# Design review: a minibinder for a Fokinia lipoprotein

Target, a putative peptidoglycan-associated lipoprotein from Fokinia: MLKKLFIFGVAALSLTACAGCKTEVPTLEDAAALTSSDGELAQALLKSHANIVYFDFDKYSLDAADKQKLDQVSDLLKKYPKASVVIEGHTDSIGTEKYNIGLGERRANSIKQYLTSKGGISSERLTIVSYGNSVPVADNSTPEGRAQNRRGVVNNK

Starting design, an 89-residue minibinder: MRRRLEREARRAYREFQRAYMRYLRLKYAAEGSDDEPTEMIEPTEASYEALIEELEIEAKKKAPEEVRRARRRAARAARRVRRILRRLR

Modelled complex:
Amino acid sequence: MLKKLFIFGVAALSLTACAGCKTEVPTLEDAAALTSSDGELAQALLKSHANIVYFDFDKYSLDAADKQKLDQVSDLLKKYPKASVVIEGHTDSIGTEKYNIGLGERRANSIKQYLTSKGGISSERLTIVSYGNSVPVADNSTPEGRAQNRRGVVNNK
Amino acid sequence: MRRRLEREARRAYREFQRAYMRYLRLKYAAEGSDDEPTEMIEPTEASYEALIEELEIEAKKKAPEEVRRARRRAARAARRVRRILRRLR
Repeated sequence: MLKKLFIFGVAALSLTACAGCKTEVPTLEDAAALTSSDGELAQALLKSHANIVYFDFDKYSLDAADKQKLDQVSDLLKKYPKASVVIEGHTDSIGTEKYNIGLGERRANSIKQYLTSKGGISSERLTIVSYGNSVPVADNSTPEGRAQNRRGVVNNK
Repeated sequence: MRRRLEREARRAYREFQRAYMRYLRLKYAAEGSDDEPTEMIEPTEASYEALIEELEIEAKKKAPEEVRRARRRAARAARRVRRILRRLR
């Protein structure tokens, strides 16, 4: 229990190898600080390929594939307990900019709600932002491009 | 003549909005979602082209009969708006 909070992985854990000698070893809080890093979380998110989820047209609820990805994200956030993320909501170009800002916000909030309620992640670590349709990554004139733009992205702060 | 078409477009848009909002309410209810549909501000002609295409894609998905009927009504209303907008071009 205590070690899950704060133990460093490398040198600090080596120092804690003398488990009965508590005064000279790092505390569990110190170890957790060594295992939590915005840069380390960022690399882990990219390597997981789970940091992007996709939404069906005009929908902001998560499907089973999205939830599987977000379970991986929540595991990473637990491994790096001091790190925080920004959850970006994005839409295709159907509708107005104002409408799509709202839809992006709802998408990002669905991800946040899943991570807090199911994942057990503290809401203070999760900031949402909506870009609406202002940052496309694919061609909005095709259904395939629109599907790629309908996304939520978990980025390291 | 143009003023008549503009009045016709506004009426068609209101019909589309009502049909589309009903479709979304039924769809969300069938999915077990508590989410409320947000009123769409009148989109452009290009947006109606894409919307109609997305509603046709949705037609291929399994859904309760009342959701399918509401989707078809929304699609017909959207196509009516698109036809009027093309005449106003």

The target's site is mostly loops, including Phe57 to Ser61, Asp92 to Thr96 and Arg150, with helices supplying Lys98, Tyr99, Arg106, Pro143 and Arg146. The binder's first helix faces target Asp58, Lys59 and Tyr60. Its connecting loop runs past Tyr60 and Tyr99, and its second helix covers Phe57, Ile94 and Pro143 while pairing glutamates with Arg146 and Arg150.

Every structure and every effect on binding described here comes from computation, not experiment. Each variant is compared with the working design, the best one up to that point.

## Glutamate in place of Ile41

In terms of predicted binding, glutamate in place of Ile41 improves on the starting design. In the binder's loop, isoleucine only grazes target Thr96. Glutamate hydrogen-bonds to Thr96, packs against it and Lys98, and forms a salt bridge with that lysine, so a polar side chain seems to suit this patch. Binder Asp35 and Tyr28 also gain contacts, while binder Lys61 loses its salt bridge to target Asp56. The mutation is kept.

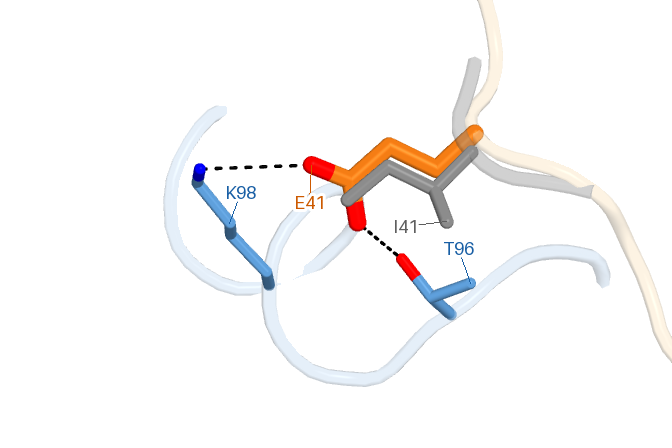
Glutamate in place of Ile41 near Thr96 and Lys98, with the old side chain gray, the new one orange and target residues blue. In every panel, a dashed line is a polar contact in that particular model; the text follows the consensus of the predictions, so the two can differ.

## Proline in place of Thr38

Judged against the working design, the variant with proline in place of Thr38 has a far looser predicted hold. Both loop residues rest on target Tyr99, but binder Asp35 loses its contact with Lys59 and its hydrogen bonds to the backbone of Tyr60 and Ser61. Proline's constrained backbone may reshape the loop, and new contacts from binder Leu24 and Lys27 do not compensate.

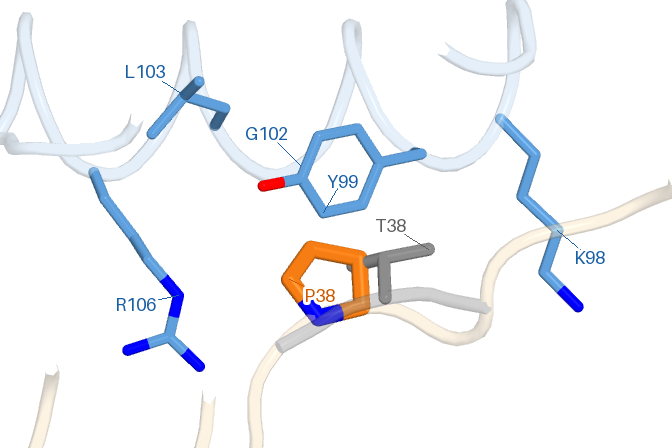
Proline in place of Thr38 near target Tyr99 and Arg106, with the old binder laid onto the new pose.

## Glycine in place of Glu42

With glycine in place of Glu42, computed affinity holds. Either loop residue only brushes target Thr96, so the glutamate appears to contribute little. Binder Glu41 loses its hydrogen bond to Thr96 at no evident cost. Glu42 stays.

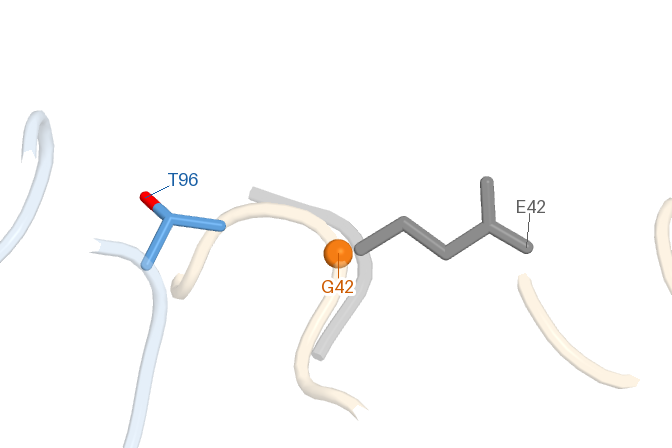
Glycine in place of Glu42, beside target Thr96.

## Isoleucine in place of Glu31

When isoleucine is introduced in place of Glu31, the modelled complex is weaker. This first-helix glutamate forms a salt bridge with target Lys59, which isoleucine hardly reaches, and binder Tyr28 also slips off the lysine. The lost charge pair is the likely cause.

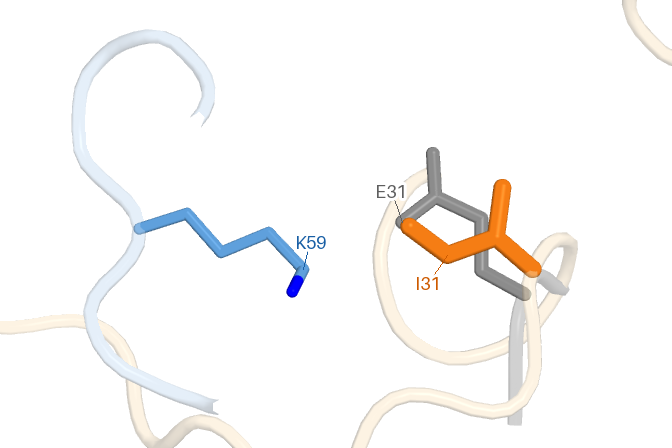
Isoleucine in place of Glu31, beside target Lys59.

## Asparagine in place of Ser47

Asparagine in place of Ser47 is a step backward in predicted binding. From the second helix, serine hydrogen-bonds to the target backbone at Ser93 and Gly95. Asparagine keeps the Gly95 bond and leans on Ile94 and Gly95, but loses Ser93. A small hydroxyl probably fits this close approach better than a longer amide.

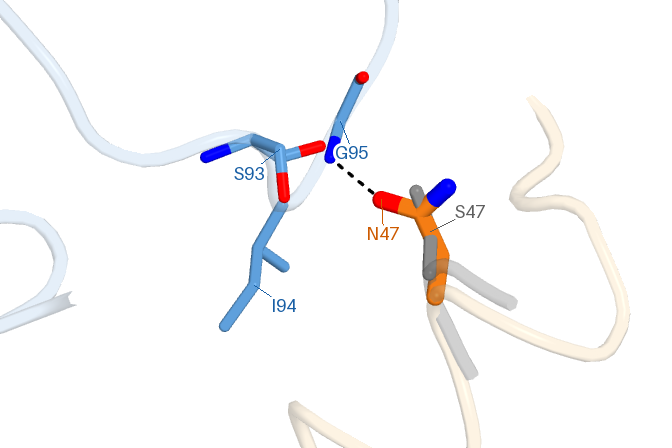
Asparagine in place of Ser47, with target Ser93, Ile94 and Gly95.

## Isoleucine in place of Glu42

With isoleucine in place of Glu42, the binder's predicted hold is firmer. Isoleucine itself just skims target Gly95. Elsewhere, binder Met40 settles onto Phe57 and Asp58, and Asp35 gains a salt bridge with Lys59, although Glu41 loses its Thr96 hydrogen bond and Lys98 salt bridge. Since glycine here changed little, shedding the charge seems insufficient; the branched side chain may favor a better loop shape. Ile42 joins the working design.

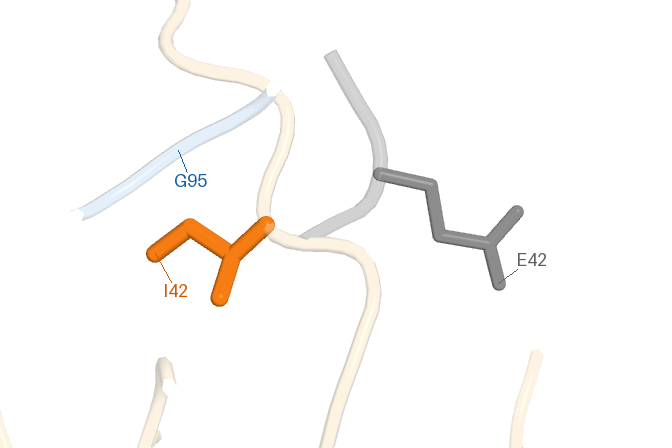
Isoleucine in place of Glu42, beside target Gly95.

## Leucine in place of Pro43

Putting leucine in place of Pro43 raises expected affinity. Proline lies against target Gly95 and Thr96, and leucine against Thr96 alone. However, binder Glu41 regains its hydrogen bond to Thr96 and Ile42 now packs against Gly95, suggesting that removing proline lets the loop seat better. Leu43 is carried forward.

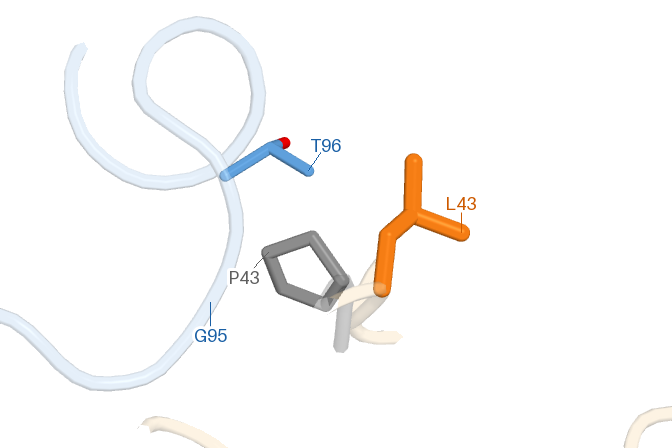
Leucine in place of Pro43, with target Gly95 and Thr96.

## Asparagine in place of Asp34

With asparagine in place of Asp34, the modelled complex is essentially no different. The loop aspartate has only marginal contact with target Tyr60 and Ser61, and asparagine with Tyr60. Charge seems unimportant at this fringe position, and Asp34 remains.

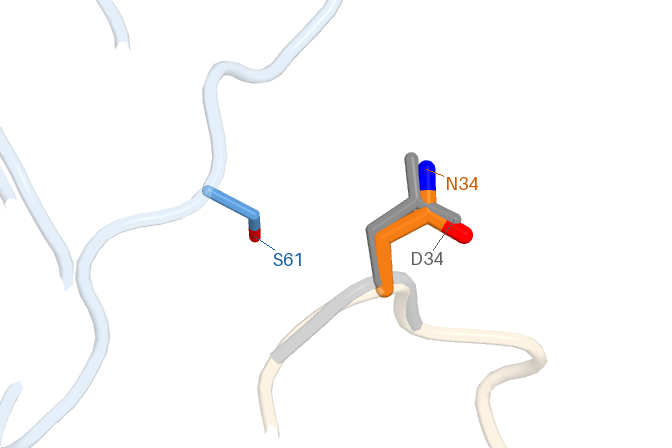
Asparagine in place of Asp34, beside target Ser61.

## Alanine in place of Leu43

For predicted binding, alanine in place of Leu43 is neither a gain nor a loss. Alanine gives up most of leucine's contact with target Thr96, and binder Met40 comes off Gly95. This supports the idea that the earlier gain came from removing proline more than from adding bulk. Leu43 is retained.

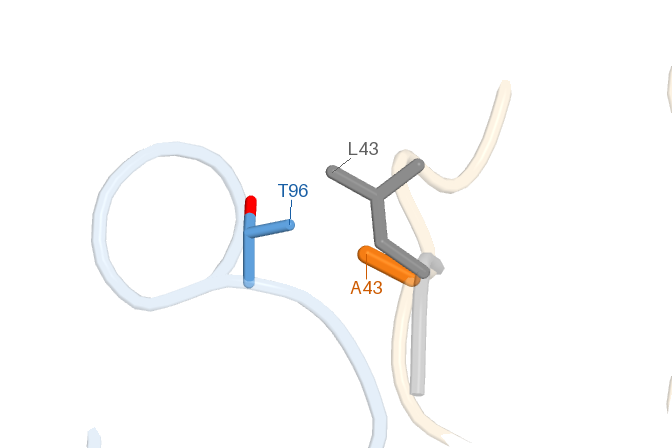
Alanine in place of Leu43, beside target Thr96.

## Aspartate in place of Glu31

The variant with aspartate in place of Glu31 is predicted to hold neither more firmly nor more loosely. The shorter acid still forms the salt bridge with target Lys59. Taken with the isoleucine variant, this suggests that charge matters more than length. Glu31 stays.

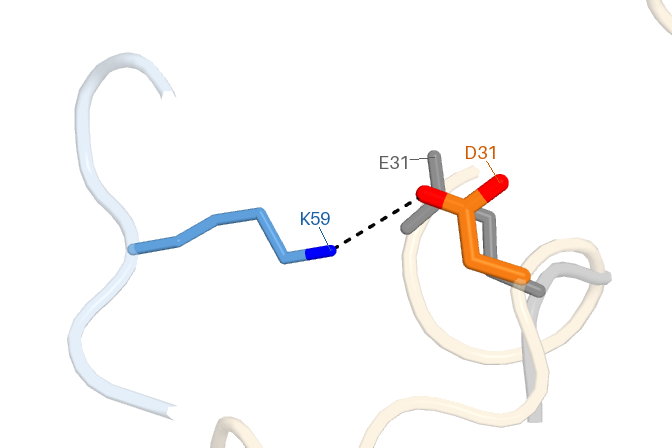
Aspartate in place of Glu31, beside target Lys59.

## Serine in place of Glu41

With serine in place of Glu41, expected affinity holds. Serine reproduces the backbone pairing, side-chain hydrogen bond and packing with target Thr96. Glutamate no longer bridges to Lys98 in the working design, which may be why its charge is dispensable. Glu41 is left in place.

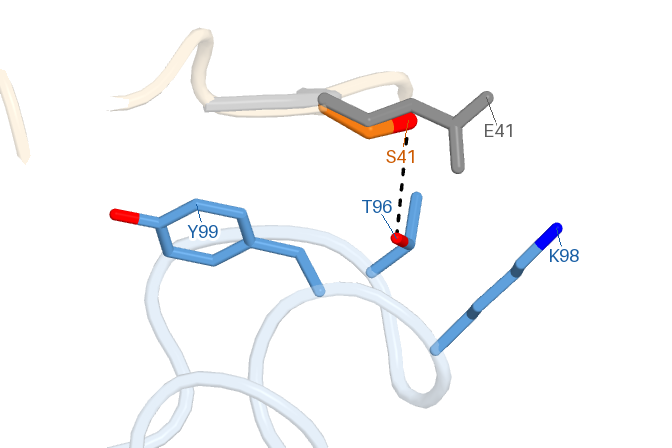
Serine in place of Glu41, with target Thr96, Lys98 and Tyr99.

## Histidine in place of Asp35

Introducing histidine in place of Asp35 makes the modelled complex much weaker. The loop aspartate nestles against target Lys59 and Ser61, forming a salt bridge with the lysine and hydrogen bonds to the Ser61 side chain and the backbone of Tyr60 and Ser61. Histidine instead lies against Tyr60 and Arg106, hydrogen-bonding to the arginine. A compact carboxylate can accept hydrogen bonds from several directions, which the larger, mostly neutral ring apparently cannot match.

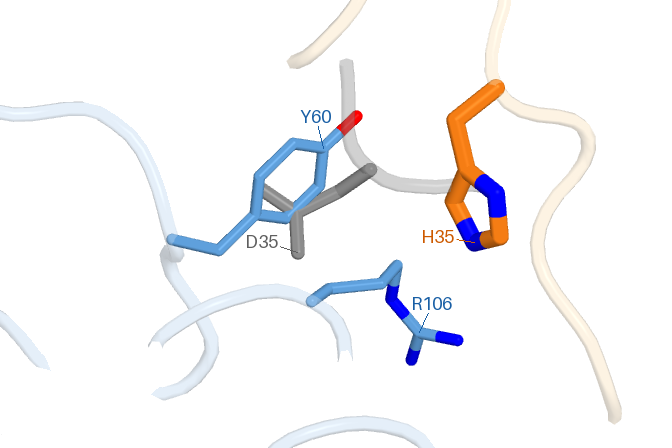
Histidine in place of Asp35 near target Tyr60 and Arg106, with the old binder laid onto the new pose.

## Histidine in place of Tyr20

Histidine in place of Tyr20 leaves predicted binding about level with the working design. The first-helix tyrosine hydrogen-bonds to target Asp58, which histidine scarcely reaches, and binder Tyr28 loses its bond to the Asp58 backbone too. The contacts do not explain why this costs so little. Tyr20 remains.

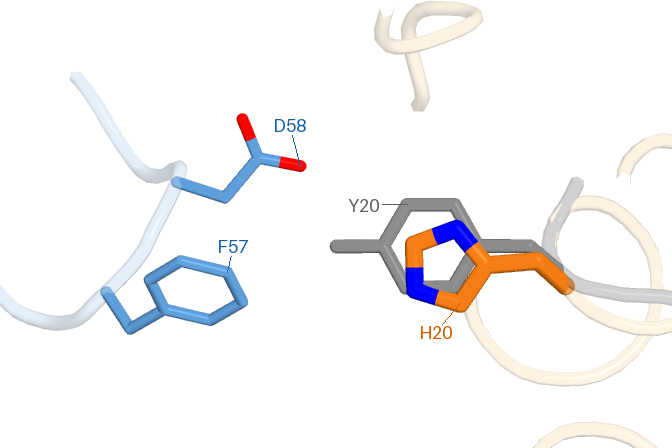
Histidine in place of Tyr20, with target Phe57 and Asp58.

## Threonine in place of Leu43

With threonine in place of Leu43, the computed hold is neither firmer nor looser. Like alanine, threonine makes only glancing contact with target Thr96, again implying that packing from this position matters little. The working design keeps leucine.

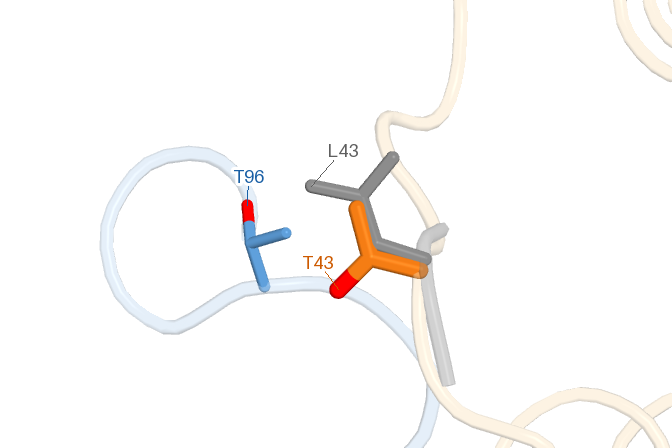
Threonine in place of Leu43, beside target Thr96.

## Lysine in place of Leu51

Putting lysine in place of Leu51 makes predicted affinity fall sharply. This second-helix leucine sits on target Phe57. The variant cannot be placed reliably on the target, so its contacts are unknown, but forcing a charge against a hydrophobic patch is a plausible cause.

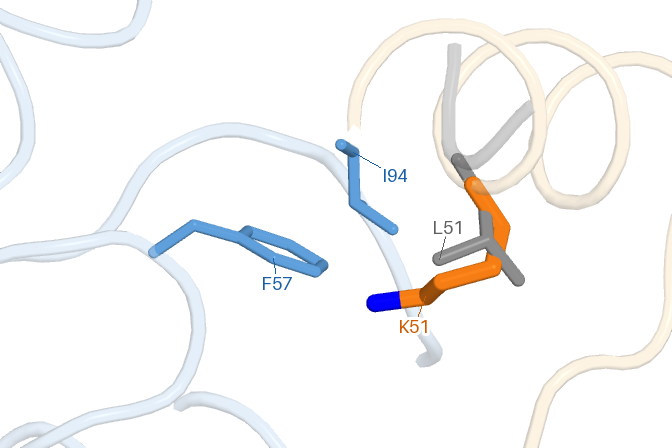
Lysine in place of Leu51 near target Phe57 and Ile94, with the variant laid onto the earlier design's pose.

## Lysine in place of Glu41

When lysine is introduced in place of Glu41, the modelled complex is weaker. Backbone pairing and packing with target Thr96 survive, but the side-chain hydrogen bond goes, and binder Ile42 lifts off Gly95. Other variants tolerate losing that bond, so repulsion from nearby target Lys98 may contribute.

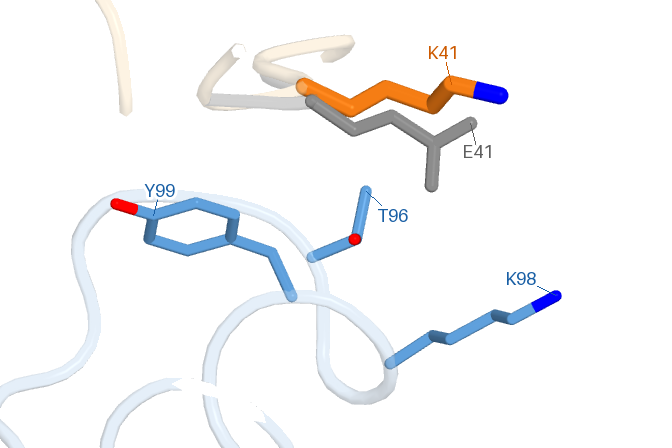
Lysine in place of Glu41, with target Thr96, Lys98 and Tyr99.

## Arginine in place of Tyr28

In predicted binding, arginine in place of Tyr28 is a step back from the working design. The first-helix tyrosine hydrogen-bonds to the target's Asp58 backbone and lies along Lys59. Arginine finds no lasting contact, and binder Asp35 loses its salt bridge to Lys59. Exchanging a supporting ring for a like charge probably unsettles the contacts around that lysine.

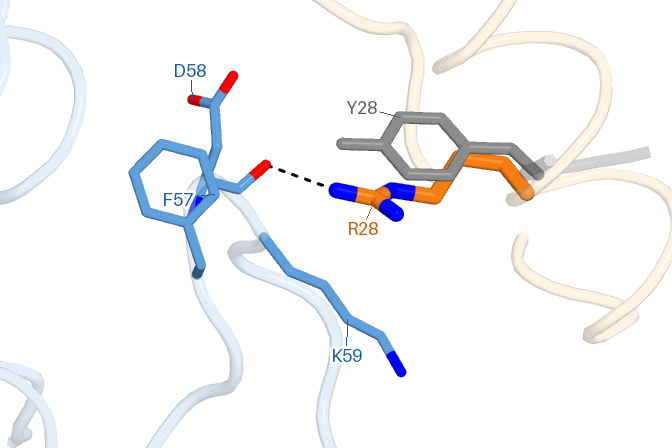
Arginine in place of Tyr28, with target Phe57, Asp58 and Lys59.

## The final design

The best design overall carries glutamate in place of Ile41, isoleucine in place of Glu42 and leucine in place of Pro43. It is predicted to bind far better than the starting design, with a confidently modelled interface.

Final sequence: MRRRLEREARRAYREFQRAYMRYLRLKYAAEGSDDEPTEMEILTEASYEALIEELEIEAKKKAPEEVRRARRRAARAARRVRRILRRLR

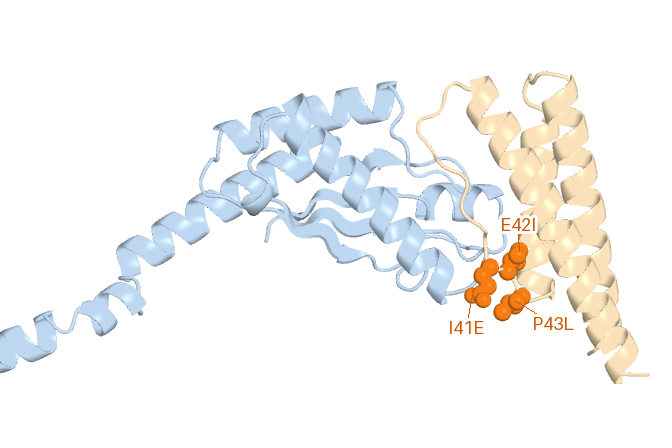
The whole final complex, with the target pale blue, the binder pale orange and side chains that differ from the start as orange spheres.

## What this target wants from a binder

Around target Lys59 to Ser61, the predictions favor aspartate at binder position 35, either acid at 31 and tyrosine at 28. They favor hydrophobic leucine at 51 over target Phe57, and a small serine at 47 against the backbone near Gly95.

Along target Gly95 and Thr96, they favor glutamate or serine at binder position 41, isoleucine at 42, and leucine, alanine or threonine at 43. Positions 20 and 34 tolerate the mutations tried. Binder Met40, Ala50 and Ile57 add packing, and Glu53 and Glu54 pair with the target's arginines, but none of these is varied, so their importance is untested.

The predictions argue most strongly against proline at 38, histidine at 35 and lysine at 51. They also disfavor proline at 43, isoleucine at 31, asparagine at 47, and positive charges at 28 and 41, where the binder faces the target's lysines.